The target was serine acetyltransferase from Bacillaceae, or possibly one domain of it. Its site was a surface of strands and flanking loops, met by the sheet of a 78-residue minibinder. All structures and binding effects described here were computed, not measured.

Target sequence: MLPELYYQRLLRKSEYLKSQGKKSAFASKRYNWSLRKLKQVGSKLGFSIHPQSFGPGLKIPHYGSVTVNKKARIGKNCEIHSGVNIGAHKGVAPKIGNNVYIGPGAKIFGNVKIGNNVSIGANSVVTKDLPDNVTVVGVPAKIIKTNTKSQSRRGYDIVKERRQESMSES

Starting binder: MKPIEIKILKEPDLVVIMAQAKGIDEITPEIEEEYRQEFEKIVDEIAREEGLEDWETEFPTLNQVGNDLTLQVGFVKN

The predicted pose of the binder on its target:
Amino acid sequence: MLPELYYQRLLRKSEYLKSQGKKSAFASKRYNWSLRKLKQVGSKLGFSIHPQSFGPGLKIPHYGSVTVNKKARIGKNCEIHSGVNIGAHKGVAPKIGNNVYIGPGAKIFGNVKIGNNVSIGANSVVTKDLPDNVTVVGVPAKIIKTNTKSQSRRGYDIVKERRQESMSES
Amino acid sequence: MKPIEIKILKEPDLVVIMAQAKGIDEITPEIEEEYRQEFEKIVDEIAREEGLEDWETEFPTLNQVGNDLTLQVGFVKN
Repeated sequence: MLPELYYQRLLRKSEYLKSQGKKSAFASKRYNWSLRKLKQVGSKLGFSIHPQSFGPGLKIPHYGSVTVNKKARIGKNCEIHSGVNIGAHKGVAPKIGNNVYIGPGAKIFGNVKIGNNVSIGANSVVTKDLPDNVTVVGVPAKIIKTNTKSQSRRGYDIVKERRQESMSES
Repeated sequence: MKPIEIKILKEPDLVVIMAQAKGIDEITPEIEEEYRQEFEKIVDEIAREEGLEDWETEFPTLNQVGNDLTLQVGFVKN
């Protein structure tokens, strides 16, 4: 089994056990043990991700550093790549919608609301709100197109190609 | 060593410094470490020049995309 798939299974198990831990001391103890395991495996792969940060359908295609603040909330069907940081500032973490692609090395930081169906290009830095249905690249991240439907690997591929062509700005 | 490009994002309570080298022919662990050390040196120098020594560092991540290496370091005023 691929290590990143094993990690995702641990993450989902910890989420289940968290929902059960309020029911008994035994269930709470199992949850705490699962968190220790999650952290242990995560440290080997570079993952720092907390239970309940992501909605269903999370996709982590590769191992590598992925750090997500415990207060961040991300919707369904997120695809998140290595080198990504989703961080809080002054106690406020990003809120991110559904069907969001987060390219390698992207940084999403602070009190930021990101809509649905958004693609964030590699190494982009997002510190401002993003509406639904956009593709962004750069430092700072800027909108380079509007999307018509759900974002996936296709959205990432398009952003990667454009970023390579316009590298003087990024 | 390939030329190192620098980008700086400045906001009131956040400064992000990005150091990037593109088109590296082969990225071995040894080559990656050489670039990491040089990137960190440059970022530290810029942080001193910008007066960020007392700011907290955030998301110091060295990232490889294709043949490119990138280090981004955020500095946060709390």

The target offered nonpolar surface at Phe109, Val125 and Pro140, hydrogen-bonding groups at Asn85, Asn123 and Thr127, and positive charge at Lys90, Lys107 and Lys128. Each trial edited the incumbent, the best binder up to that point.

## Trial 1: Lys7 and Thr70

With lysine 7 to histidine and threonine 70 to aspartate, predicted binding fell far short of the incumbent's. Lys7, on strand 1, had made no steady contact, while Thr70, on strand 4, had rested against the target's Asn123. The variant could not be placed reliably, and neither edit could be singled out.

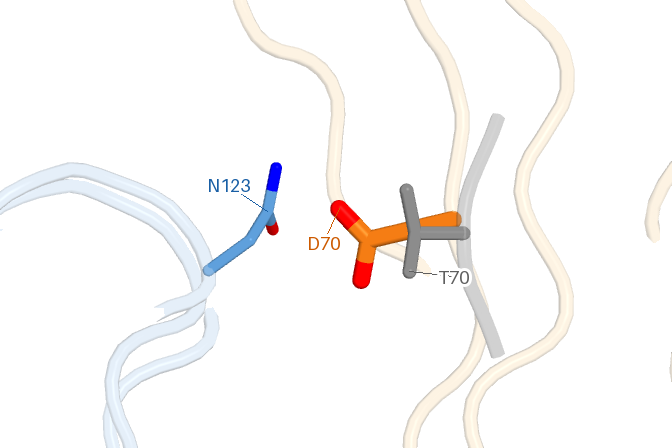
Threonine 70 to aspartate beside Asn123, with the old side chain gray, the new one orange and the target blue. Dashes in these pictures mark polar contacts in a single prediction; some don't hold up in repeat predictions, and the text doesn't count them.

## Trial 2: Asp13

Changing aspartate 13 to histidine was predicted to disfavour binding. This loop position still touched the target's His89 but lost its salt bridge to Lys90, suggesting that the negative charge mattered.

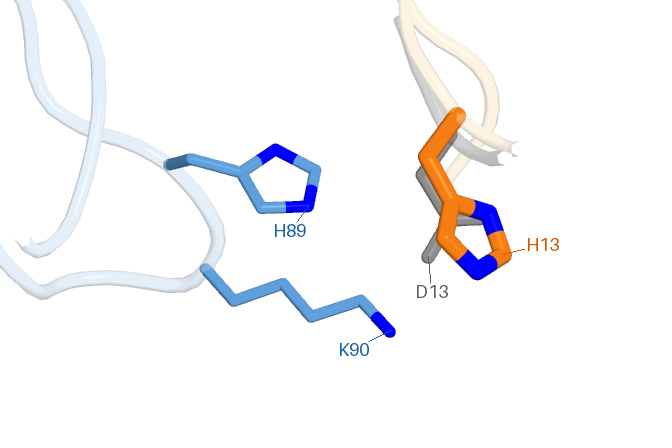
Aspartate 13 to histidine, with the target's His89 and Lys90.

## Trial 3: Leu9 and Asp13

Leucine 9 to methionine with aspartate 13 to lysine was modelled as sharply affinity-lowering. Leu9, on strand 1, had lain against the target's Val125 and Pro140. Lys13 might have repelled the target's Lys90, but with paired edits and no trustworthy placement, that remained conjecture.

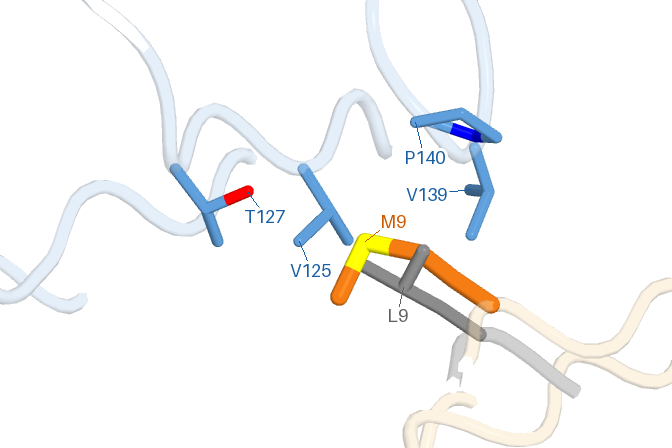
Leucine 9 to methionine, with the target's Val125, Thr127, Val139 and Pro140.

## Trial 4: Met18

Given methionine 18 to glutamine, the variant was expected to outbind the incumbent, and it took over. On strand 2, methionine had only grazed the target's Asn123 and Val139. Glutamine hydrogen-bonded to the Asn123 backbone, which plausibly helped, although the binder's Gln72 lost its own bond to that backbone.

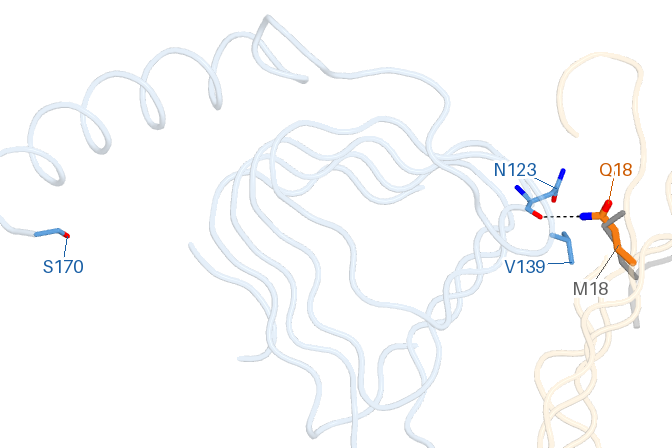
Methionine 18 to glutamine, with the target's Asn123, Val139 and Ser170.

## Trial 5: Glu11

With glutamate 11 to leucine, the computed interaction was less favourable. From strand 1, glutamate had hydrogen-bonded to the target's Thr127 and formed a salt bridge with Lys128. Leucine merely leaned on Thr127, apparently a poor exchange at this polar spot.

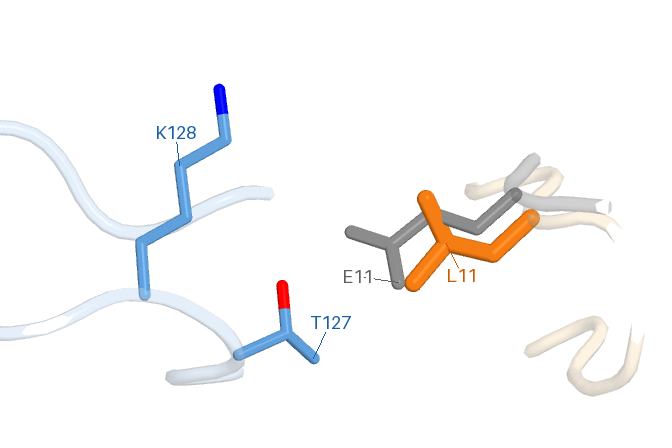
Glutamate 11 to leucine, with the target's Thr127 and Lys128.

## Trial 6: Gln18

Glutamine 18 to valine was predicted to lower affinity. Valine touched the target's Val139 but could not replace the hydrogen bond to the Asn123 backbone. As both methionine and valine trailed glutamine, the position seemed to prefer a polar tip.

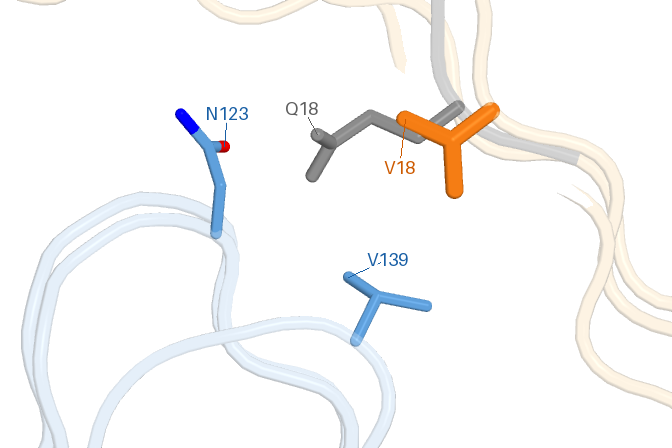
Glutamine 18 to valine, with the target's Asn123 and Val139.

## Trial 7: Phe59

After phenylalanine 59 to tyrosine, binding was expected to fall short of the incumbent's. From strand 3, phenylalanine had nestled against the target's Asn85, Lys107 and Phe109. Tyrosine only skimmed Thr67, Asn85 and Lys107, so its hydroxyl probably unseated the ring.

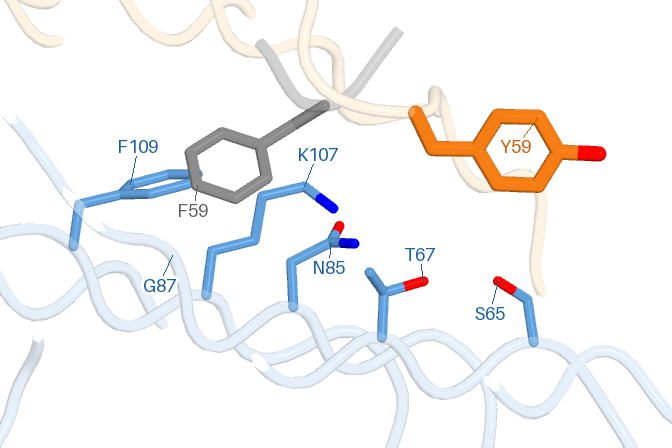
Phenylalanine 59 to tyrosine, with target residues including Asn85, Lys107 and Phe109.

## Trial 8: Asn63 and Gln72

Asparagine 63 to glutamate with glutamine 72 to serine left predicted binding essentially unaffected. On strand 3, Glu63 traded a hydrogen bond to the target's Asn123 for one to Ser82, and lay against Pro104 and Gly105. On strand 4, the short Ser72 lost the bond to the target's Gly105 backbone and scarcely reached Lys107 or Asn123. Gains and losses may have cancelled.

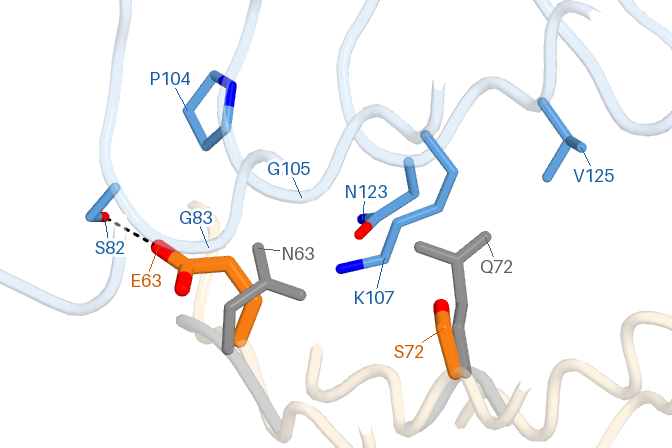
Asparagine 63 to glutamate and glutamine 72 to serine, with target residues including Ser82, Gly105, Lys107 and Asn123.

## Trial 9: Phe59 and Val65

Phenylalanine 59 to methionine with valine 65 to tyrosine was modelled as affinity-lowering. Met59 only brushed the target's Ser65, Thr67 and Asn85, while Tyr65, on the binder's strand 3, kept the contact with Pro104 and added Ala122. Looser packing at 59 would echo trial 7, but the edits were not separated.

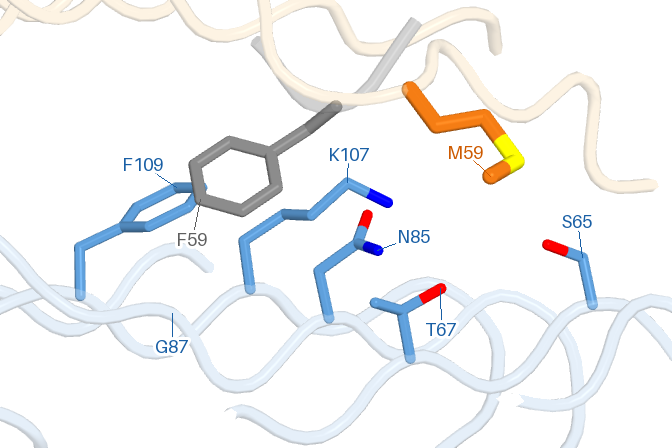
Phenylalanine 59 to methionine, with target residues including Ser65, Thr67, Asn85 and Phe109.

## Trial 10: Pro60

Given proline 60 to lysine, the variant was expected to surpass the incumbent in binding, and it was carried forward. Neither residue steadily touched the target. Proline lacks a backbone NH, so replacing it may have regularised strand 3. The contacts gave no clear explanation: the binder's Gln72 gained hydrogen bonds to the target's Lys107 and Asn123 backbone, but its Gln18 lost that backbone bond and its Glu11 lost the salt bridge.

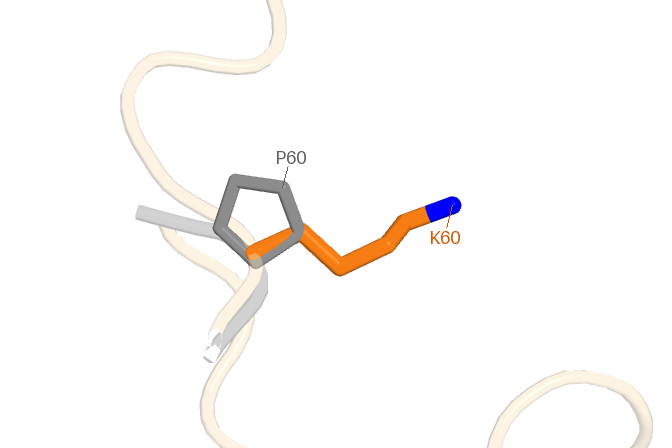
Proline 60 to lysine, with no target residue close enough to draw.

## Trial 11: Phe75

Under phenylalanine 75 to tyrosine, the modelled interaction was about as favourable as before. Neither ring made steady contact with the target from this strand 4 position, which presumably left the hydroxyl little to do.

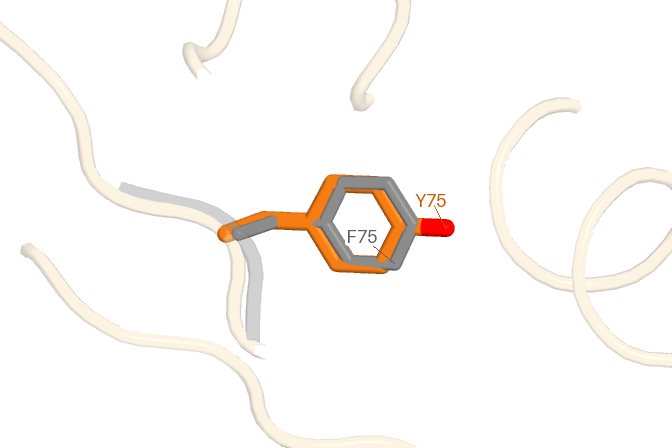
Phenylalanine 75 to tyrosine, with no target residue near enough to show.

## Trial 12: Val16

Valine 16 to methionine was predicted to reduce affinity. Both side chains met the target's Val125, so the contacts did not explain the loss. Compact, β-branched valine may simply have suited strand 2 better.

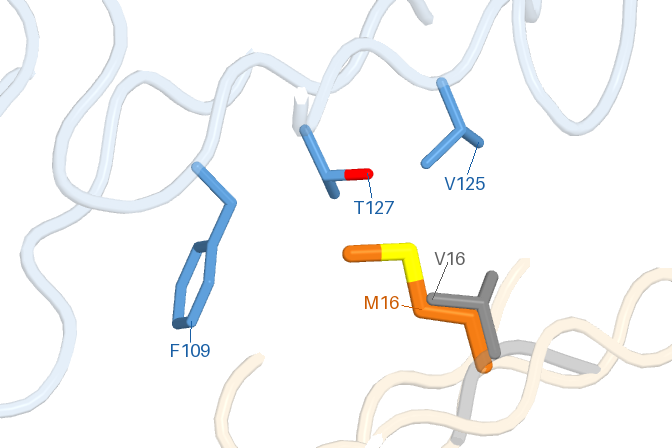
Valine 16 to methionine, with the target's Phe109, Val125 and Thr127.

## Trial 13: Glu58 and Gln72

With glutamate 58 to aspartate and glutamine 72 to serine, expected binding roughly equalled the incumbent's. The shorter Asp58, on strand 3, drew back from the target's Phe109, and Ser72 gave up the hydrogen bonds to Lys107 and Asn123. The binder's Gln18 regained its bond to the target's Asn123 backbone, perhaps compensating.

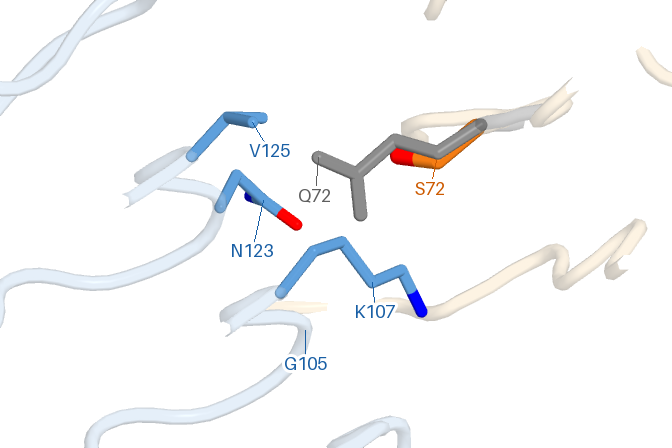
Glutamine 72 to serine, with the target's Gly105, Lys107, Asn123 and Val125.

## Trial 14: Leu9

Leucine 9 to glutamate was predicted to disfavour binding strongly. Leucine had covered the target's Val125, Val139 and Pro140. Glutamate kept Pro140 and hydrogen-bonded to Thr127, but left both valines. That bond seemingly could not pay for putting a charge on a hydrophobic patch.

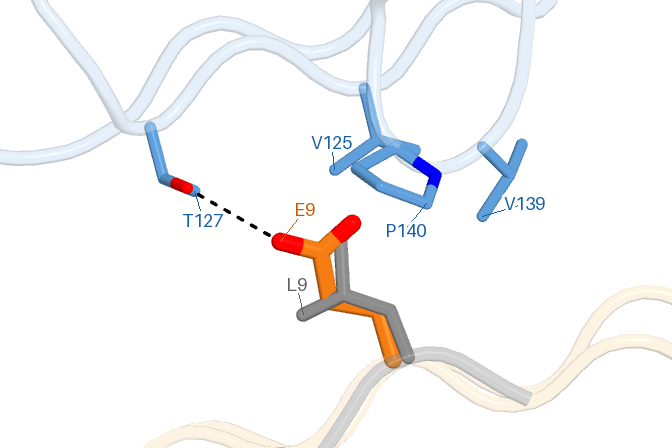
Leucine 9 to glutamate, with the target's Val125, Thr127, Val139 and Pro140.

## Trial 15: Glu50 and Gln72

Glutamate 50 to glutamine with glutamine 72 to leucine was modelled as affinity-preserving. Position 50, on the binder's first helix, had no steady contact either way. Leu72 stayed against the target's Lys107 and Asn123 without hydrogen bonding, again suggesting that glutamine's bonds were dispensable.

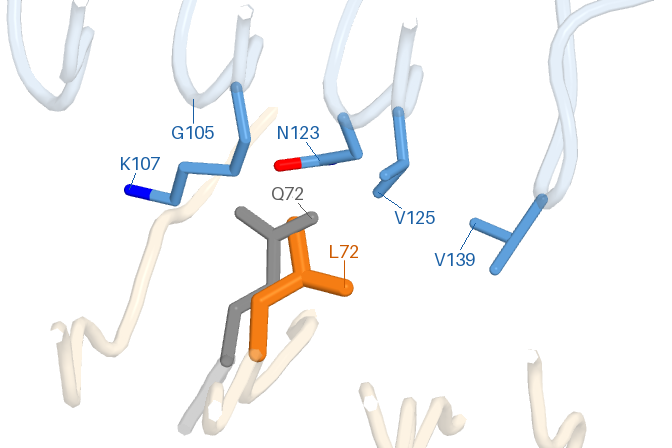
Glutamine 72 to leucine, with target residues including Lys107 and Asn123.

## Trial 16: Asp13 and Asn63

Given aspartate 13 to threonine and asparagine 63 to histidine, the variant was expected to bind less well than the incumbent. Thr13 hydrogen-bonded to the target's His89 and touched Lys90, but had no charge for the salt bridge. His63 met the target's Gly105, leaving Pro104 and the bond to Asn123. Either edit could have been responsible.

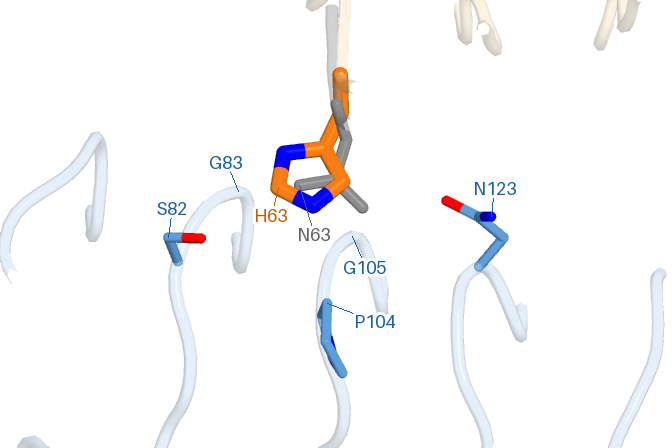
Asparagine 63 to histidine, with target residues including Pro104, Gly105 and Asn123.

## Trial 17: Gln72 and Phe75

With glutamine 72 to methionine and phenylalanine 75 to tyrosine, predicted binding was favoured, and both edits were kept. Met72 lay along the target's Lys107 without hydrogen bonds, while Tyr75 made no steady contact. The binder's Asp13 gained a hydrogen bond to the target's His89, and its Gln18 recovered the Asn123 backbone.

Tyr75 alone had been neutral in trial 11, which pointed to methionine, at least in this pairing. Its long, flexible chain may have fitted the lysine's aliphatic stem better than glutamine, serine or leucine.

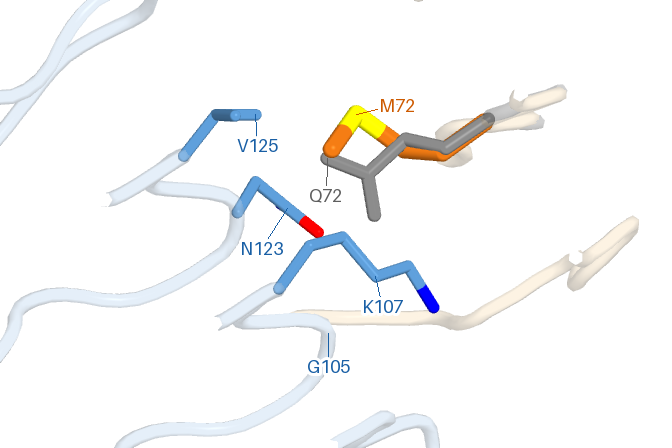
Glutamine 72 to methionine, with the target's Gly105, Lys107, Asn123 and Val125.

## Trial 18: Leu9 and Val16

Leucine 9 to methionine with valine 16 to isoleucine was computed to lower affinity. Met9 kept the target's Val125 and Pro140 and added Thr127, while Ile16 stayed on Val125. Elsewhere, the binder's Asp13 lost the target's His89, and its Val76 lost Phe109. Crowding around Val125 was possible, but neither edit was isolated.

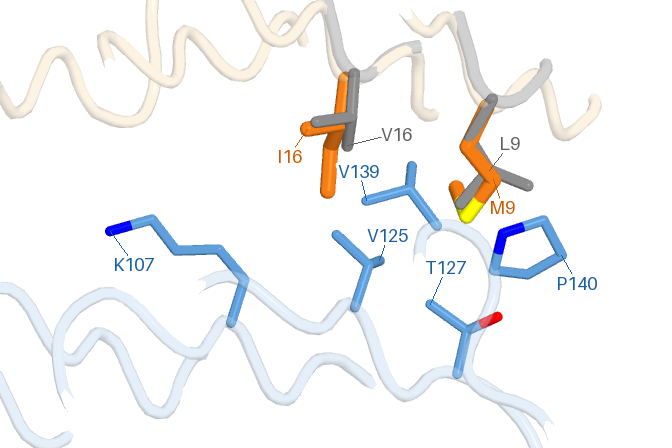
Leucine 9 to methionine and valine 16 to isoleucine, with target residues including Val125, Thr127 and Pro140.

## What the target wanted

The best design came from trial 17 and carried Gln18, Lys60, Met72 and Tyr75. It was predicted to bind far better than the starting binder, with a confidently modelled interface.

Final binder: MKPIEIKILKEPDLVVIQAQAKGIDEITPEIEEEYRQEFEKIVDEIAREEGLEDWETEFKTLNQVGNDLTLMVGYVKN

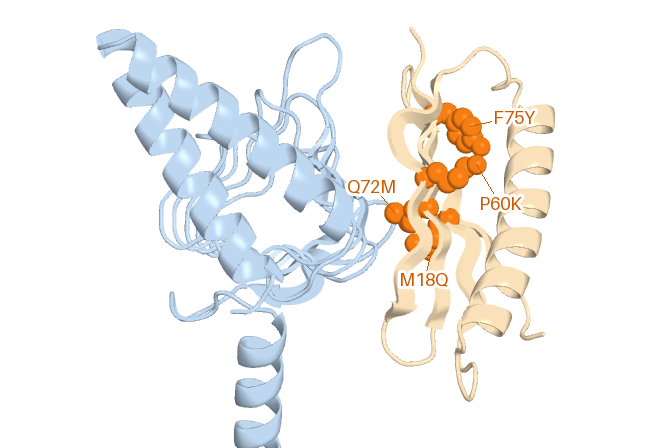
The final complex, with the target pale blue, the binder pale orange and side chains differing from the start as orange spheres.

The predictions favoured nonpolar side chains of the right size: the binder's Leu9 and Val16 on the target's Val125, Phe59 against Asn85 and Lys107, and probably Met72 along Lys107. The binder's Leu14 and Val76, never varied, covered the target's Phe109.

Around these, they favoured matched polar groups: the binder's Asp13 facing the target's His89 and Lys90, Glu11 at Thr127, and Gln18 at the Asn123 backbone. The binder's Asn63 and Thr70 also hydrogen-bonded to Asn123, though neither was tested alone. Away from the contacts, lysine was preferred to proline at binder position 60.

The changes to avoid, on these predictions, were above all a negative charge at binder position 9, then losing the acid at 11 or 13, a nonpolar residue at 18, a longer side chain at 16, and replacing the phenylalanine at 59, even with tyrosine.